The target is a universal stress protein family member from Blastococcus, possibly a single domain of it. Its site consists of a strand flanked by helices and loops, and the binder is a 65-residue miniprotein.

Target sequence: MFTSIVVALKENQPHEPLLELARKAARSPARLHLVTLVRVGTEDDEIQRLRRTERSLEQQAEALTTEGYETSWEASIVAVSAAVDLVRIAATRESDLMVIGLAKRTRVGKALMGSDAQRILLSAECPVLVRQLHGM

Starting binder: MRLLLAGIFPGIEAILAVKVEEEADKISKEEIKRYAREAIKKYGMKGPTTYYTDKDDNIVELDMN

Modelled complex:
Amino acid sequence: MFTSIVVALKENQPHEPLLELARKAARSPARLHLVTLVRVGTEDDEIQRLRRTERSLEQQAEALTTEGYETSWEASIVAVSAAVDLVRIAATRESDLMVIGLAKRTRVGKALMGSDAQRILLSAECPVLVRQLHGM
Amino acid sequence: MRLLLAGIFPGIEAILAVKVEEEADKISKEEIKRYAREAIKKYGMKGPTTYYTDKDDNIVELDMN
């Protein structure tokens, strides 16, 4: 069971399956940090997506706080890469678990894992909990 | 070189990956089995599979047979 969890929530993927996973992995009381890294685009597009993401994360965080978690959130534009940025965030928050999702069918050790997930597994300093997000 | 343990997290279709010693090529098979048993006990993982990173940073399954 884990007490400081970073949950990586992508803009165009369902979030609830990862939040469910974080709840099951958490030992109460637990800190949950919801992170969305917004992809680079045009300046106006980035700002619009960032504002939408911030509202969404705030709402999801408020729900988790009502459930008894110490919840925080962060939305920012990708600085280096999603993997590098996430690992830095988890380290800064002293997380003991990172929760990530895979949108495509991948299997660990089958050479079908996406490059972002592979880089996270190679560089993370804490356990990584991975859920495949089929047709959600 | 990095050793990774990956197994199934109980109650949900999800994989828990845990980093182990970066000197994977110097660790005996018996020591790897100990890490696997410790991961099962600590995290509740089911049937962890052992992986390492080769010189090109590919994740490769370690044959424990």

Nothing here is measured in a laboratory: all structures and outcomes are computed predictions.

Initially, binder strand 2 pairs with the target strand through backbone hydrogen bonds, I15 to target V130 and A17 to target V128. Each step mutates the incumbent, the best binder so far.

Q: State how the P10->K substitution alters the interaction with the target.

A: The predicted interaction is diminished. Binder P10 sits in a loop without steady target contact, and the lysine variant cannot be placed reliably. The contacts do not explain the loss.

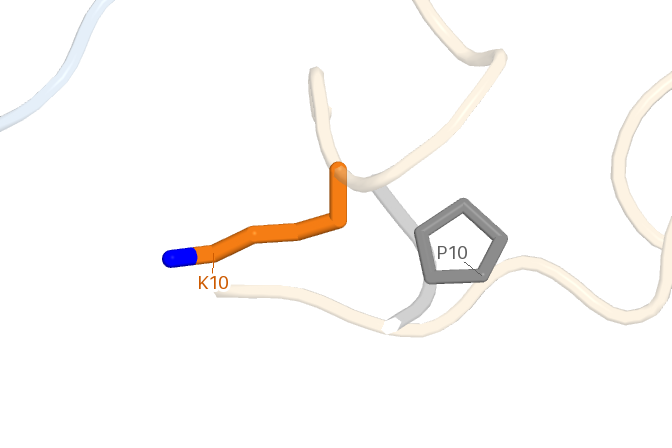
P10->K, with the old side chain gray and the new one orange; target residues, blue in close-ups, are too distant to appear here. Only one of the repeated predictions is pictured each time, with dashes for its possible hydrogen bonds; some don't hold up in repeat predictions, and the text doesn't count them.

Q: How is the thermodynamic favourability of binding affected by I15->Q?

A: It is predicted to go down. Binder I15 pairs with target V130, whereas the glutamine variant has no dependable placement. Glutamine can form the same backbone bond, so the difference may lie in isoleucine's shape and preference for strands.

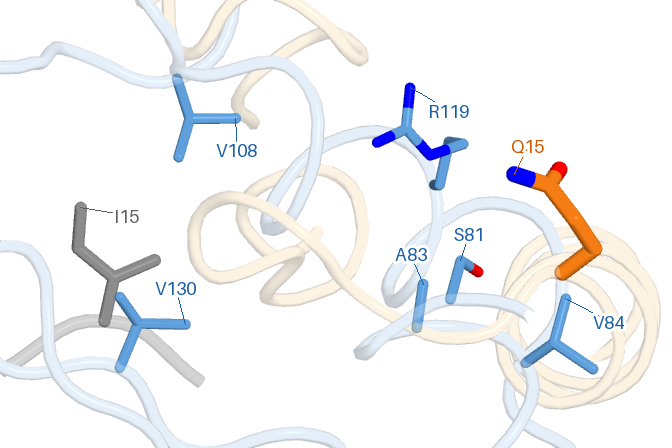
I15->Q, with target residues including V108, R119 and V130.

Q: Evaluate the effect of E13->L on affinity for the target.

A: Predicted affinity decreases. Binder E13, on strand 2, only grazes target R131, and with leucine the binding arrangement is uncertain. Losing a negative charge near arginine may matter, though the evidence is thin.

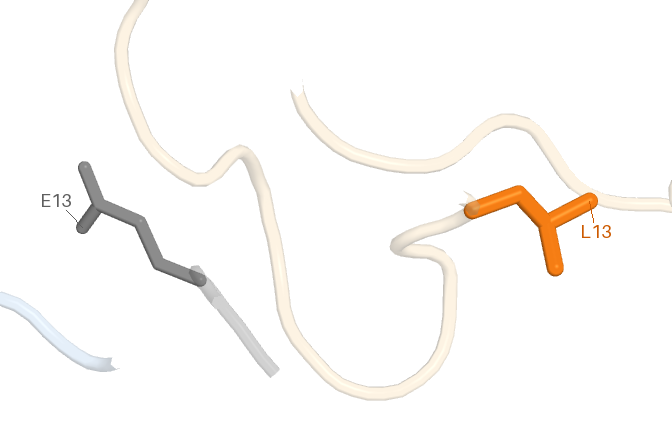
E13->L, with no target residue near enough to draw.

Q: Does the variant with F9->L, E13->Q and I15->L enhance binding?

A: No, it reduces predicted binding. In the incumbent, F9 on strand 1 rests against target A25 and L129, while E13 and I15 lie along the pairing strand. No reliable complex emerges, and no single mutation can be blamed.

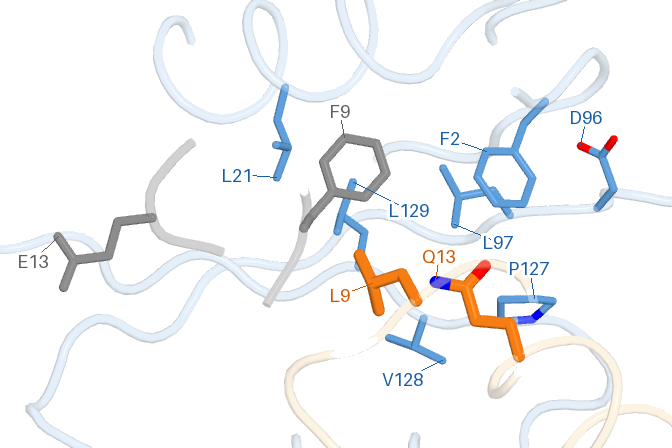
F9->L and E13->Q, with target residues including F2, L21 and L129.

Q: Indicate whether combining A14->D, I15->L and K19->V raises, lowers or preserves binding.

A: It lowers predicted binding. All three lie on binder strand 2, where A14 touches target L21, I15 pairs with target V130 and K19 brushes target A124. The variant's contacts are unresolved, but aspartate beside a leucine is a plausible liability.

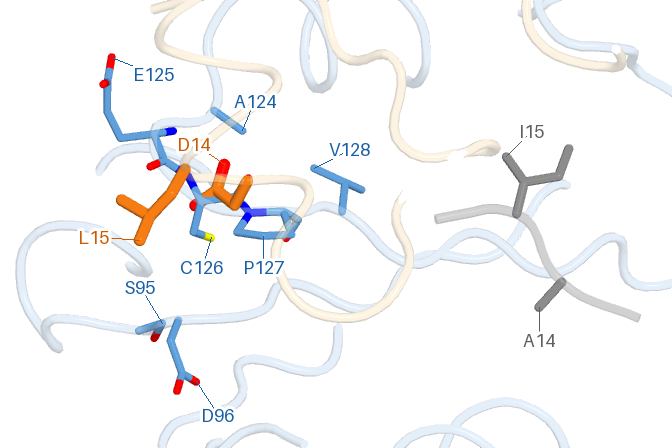
A14->D and I15->L, with target residues including A124, E125, P127 and V128.

Q: State how I12->V, Y43->P and I59->A together alter the interaction.

A: The modelled interaction is diminished, with no trustworthy placement. Binder I12 normally meets target L21, K24 and R131; Y43 meets target F2 and P127; and I59 meets target Q118. Shorter side chains may give up packing, and proline may disrupt binder helix 1.

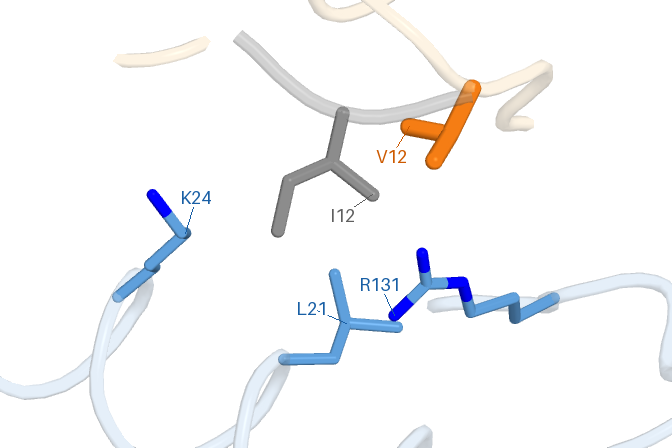
I12->V, with target L21, K24 and R131.

Q: How is the favourability of binding affected by I15->M?

A: It goes down in the prediction, and the pairing with target V130 can no longer be established. Methionine is nonpolar but, like glutamine, flexible and unbranched near the backbone, suggesting that hydrophobicity alone is insufficient here.

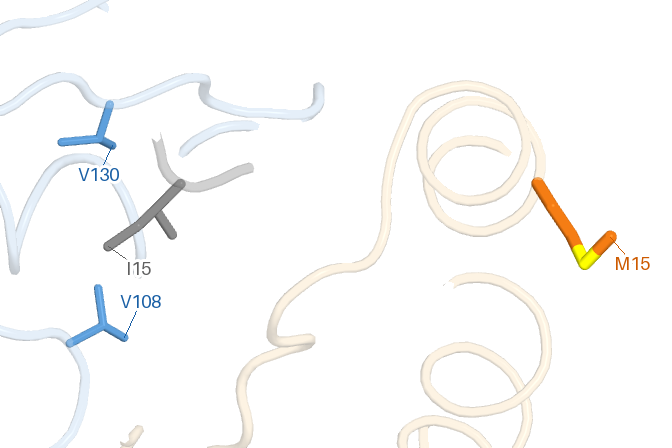
I15->M, with target V108 and V130.

Q: Evaluate the effect of R2->V, I15->L and Y43->V on affinity.

A: Computed affinity decreases. Binder R2, on strand 1, hydrogen-bonds to the backbone of target L122, which a valine side chain cannot do. Valine also offers less surface than Y43 to target F2 and P127. With no settled complex and I15 also changed, the cause stays open.

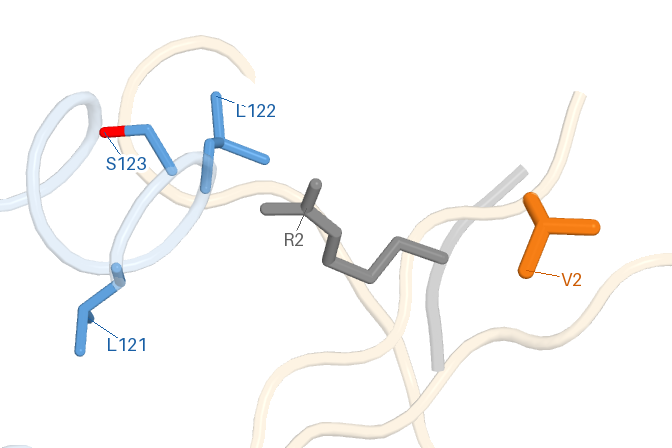
R2->V, with target L121, L122 and S123.

Q: Does the variant with L4->D, L16->P and I59->M enhance binding?

A: No, binding is predicted to weaken, and the new contacts are uncertain. Binder L4 skims target L121, L16 lies against target L129, and I59 touches target Q118. Proline could distort the pairing strand and aspartate brings charge near a nonpolar residue, but neither is tested alone.

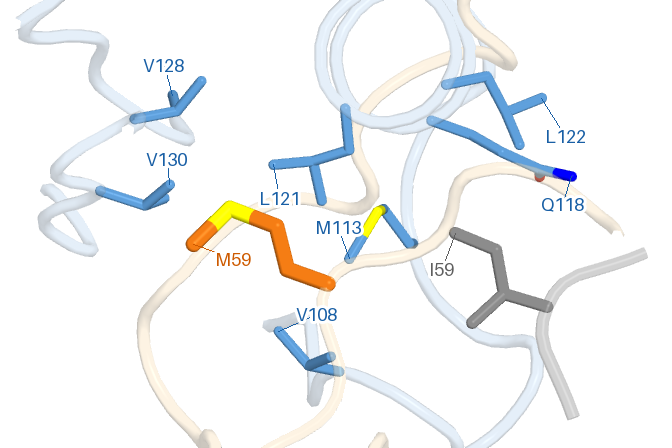
I59->M, with target residues including Q118, L121 and L122.

Q: Indicate whether combining R2->Y, I8->V and A14->V raises, lowers or preserves binding.

A: It raises predicted binding greatly, and this variant replaces the starting design as incumbent. Binder Y2 keeps the hydrogen bond to the target L122 backbone, adds one to the A124 backbone, and packs against L121 and L122. Binder V14 reaches target L129 as well as L21, while position 8 still has no steady contact.

Elsewhere, binder P10 gains contact with target K24 and A17 with target L121, although binder E21 approaches the like-charged target E125. Packing on target P127 and a hydrogen bond to Q118 are lost. Fuller nonpolar packing by Y2 and V14 plausibly outweighs these costs, but the mutations share the credit.

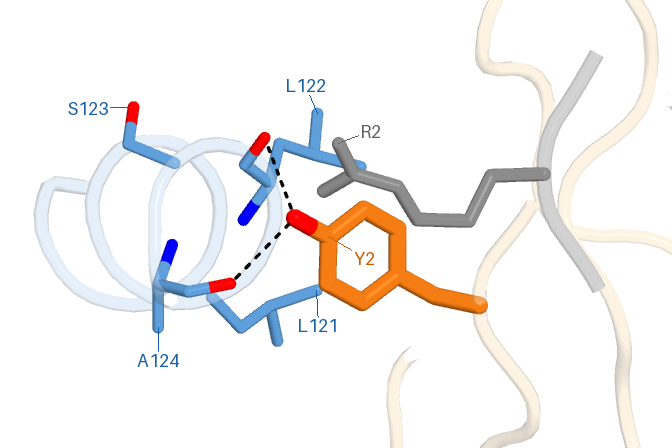
R2->Y, with target L121, L122, S123 and A124.

Q: State how I15->V, L16->Y and K19->F alter the interaction.

A: The predicted interaction is greatly diminished, leaving no reliable arrangement. In the incumbent, I15 packs against target V108 and V130, L16 covers target L129, and K19 forms a salt bridge with target E125. Phenylalanine cannot keep that bridge, and the other size changes may spoil the strand's fit.

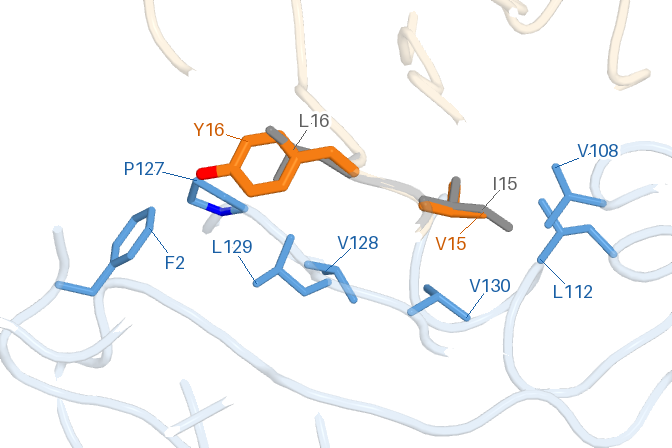
I15->V and L16->Y, with target residues including V108, L129 and V130.

Q: How is the favourability of binding affected by F9->M, K19->A and D57->S?

A: It is predicted to fall sharply. Binder M9 keeps target L129 but loses M1 and F2, A19 gives up the bridge to target E125, and S57 trades packing on target L122 for a glancing contact with Q118. Binder Y2 also loses its bond to target A124. Several losses probably add up.

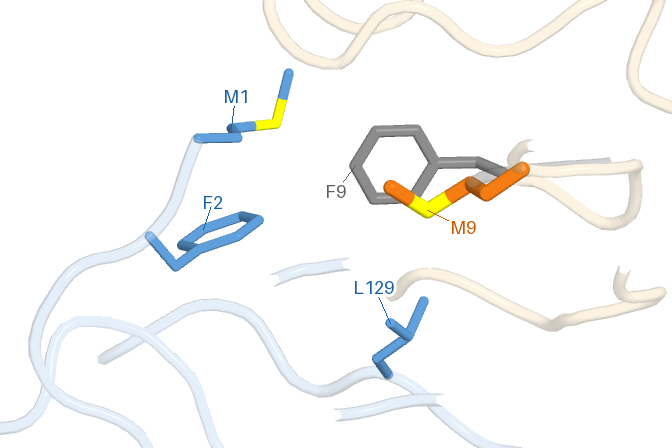
F9->M, with target M1, F2 and L129.

Q: Evaluate the effect of A17->V on affinity.

A: There is no discernible effect on predicted affinity, so the incumbent keeps alanine. Both residues touch target L121 and pair with the target V128 backbone. The extra bulk seems tolerated without adding anything.

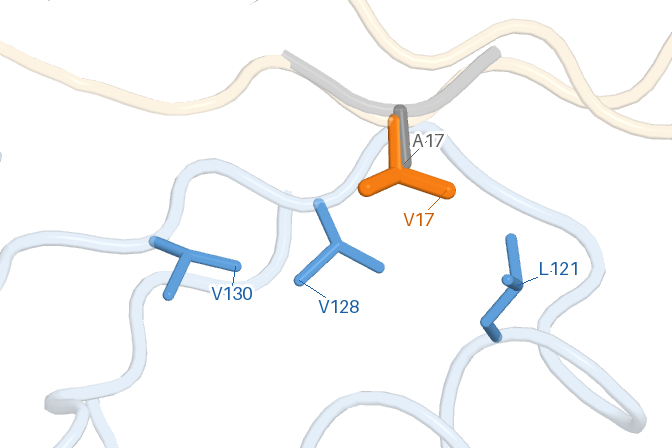
A17->V, with target L121, V128 and V130.

Q: Does the variant with Y2->F, I12->R and Y51->R enhance binding?

A: No, it greatly reduces predicted binding. Binder F2 retains packing on target L121 and L122 but, lacking the hydroxyl, loses the hydrogen bonds. Binder R12 abandons target E20, L21, K24 and R131, perhaps repelled by the positive charges, and R51 on strand 3 leaves target V108. A new backbone bond between binder E13 and target Q132 does not compensate.

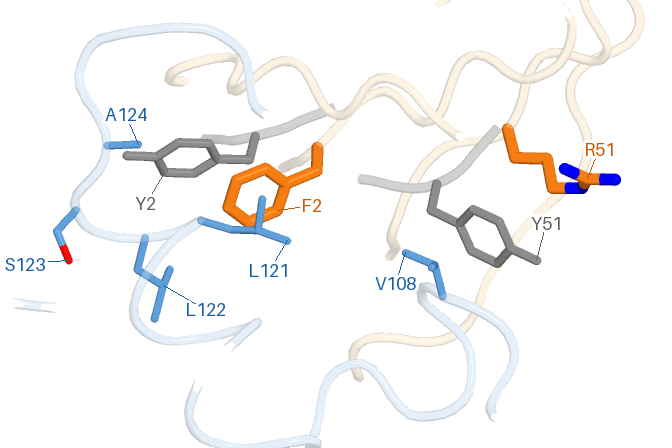
Y2->F and Y51->R, with target V108 and L121 through A124.

Q: Indicate whether combining Y2->F, F9->Y and A17->G raises, lowers or preserves binding.

A: It lowers predicted binding substantially, with no dependable placement. Binder position 2 loses its hydroxyl, position 9 gains one beside the nonpolar target M1, F2 and L129, and glycine removes the methyl that touches target L121. Any of these could contribute.

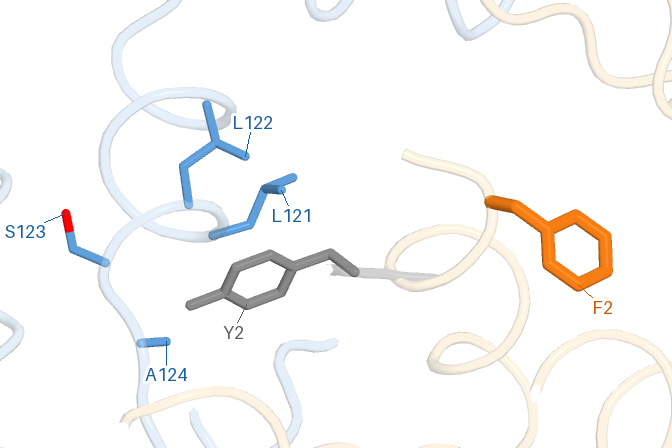
Y2->F, with target L121, L122, S123 and A124.

Q: State how Y2->M, F9->V and I15->H alter the interaction.

A: The modelled interaction is much diminished. Binder M2 retains only target L121, and V9 shifts from target M1, F2 and L129 to L21 and K24. Binder H15 keeps target V108 and the backbone bond to V130, but no longer packs against V130. Strand pairing apparently needs side-chain support.

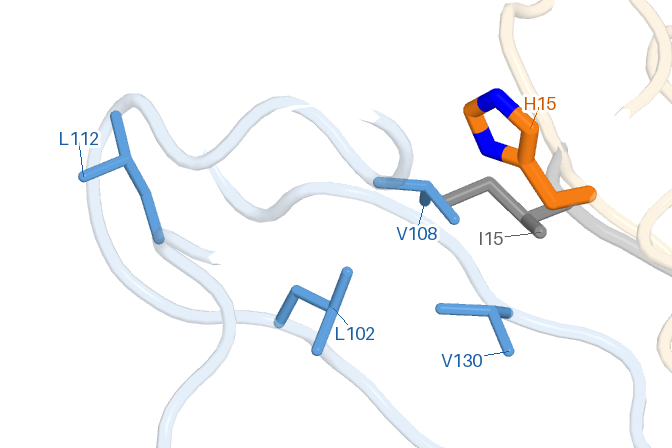
I15->H, with target L102, V108, L112 and V130.

Q: How is the favourability of binding affected by F9->I?

A: It is predicted to go down. Binder F9 spans target M1, F2 and L129, whereas isoleucine meets only L21, and neighbouring binder P10 loses target K24. This isolated mutation suggests that the ring's reach matters.

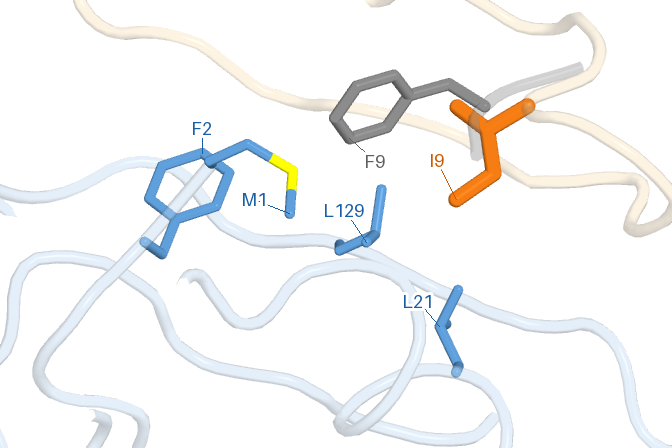
F9->I, with target M1, F2, L21 and L129.

Q: Evaluate the effect of P10->K on the present incumbent's affinity.

A: Predicted affinity increases, and lysine is carried forward. Binder P10 touches target K24 and A25, while K10 lies against M1 and K24; binder D57 loses target L122. Lysine makes no salt bridge, so its long chain may be what helps. The same mutation hurts the starting design, where P10 has no steady contact, suggesting that the loop must already sit against the target.

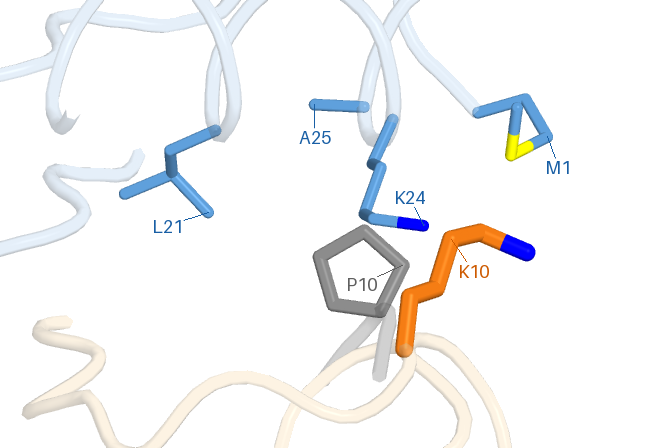
P10->K, with target M1, L21, K24 and A25.

The best design overall carries R2->Y, I8->V, P10->K and A14->V. It has a confidently modelled interface and is predicted to bind far better than the start.

Final binder: MYLLLAGVFKGIEVILAVKVEEEADKISKEEIKRYAREAIKKYGMKGPTTYYTDKDDNIVELDMN

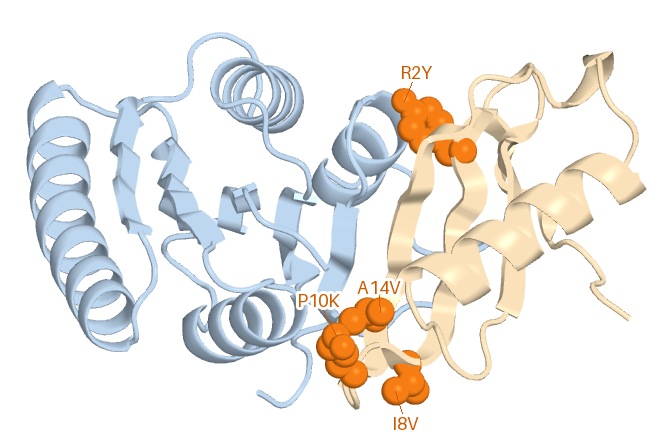
The final complex, with the target pale blue, the binder pale orange and side chains that differ from the start as orange spheres.

The predictions favour a binder strand paired with target V128 and V130 and supported by nonpolar side chains: I12 and V14 against target L21, I15 against V108, L16 against L129, and alanine or valine at position 17. Around it, they favour tyrosine at binder position 2 for packing and hydrogen bonds, phenylalanine at 9, lysine at 19 facing target E125, and glutamate at 13, which in the final design bridges to target R105. Lysine at 10 is favoured only with the other retained mutations present.

The predictions disfavour glutamine or methionine at 15, leucine at 13 and isoleucine at 9. On the less direct evidence of combined mutations, they also discourage proline in strands or helices, charge at positions 12 and 14, and removal of the Y2 hydroxyl.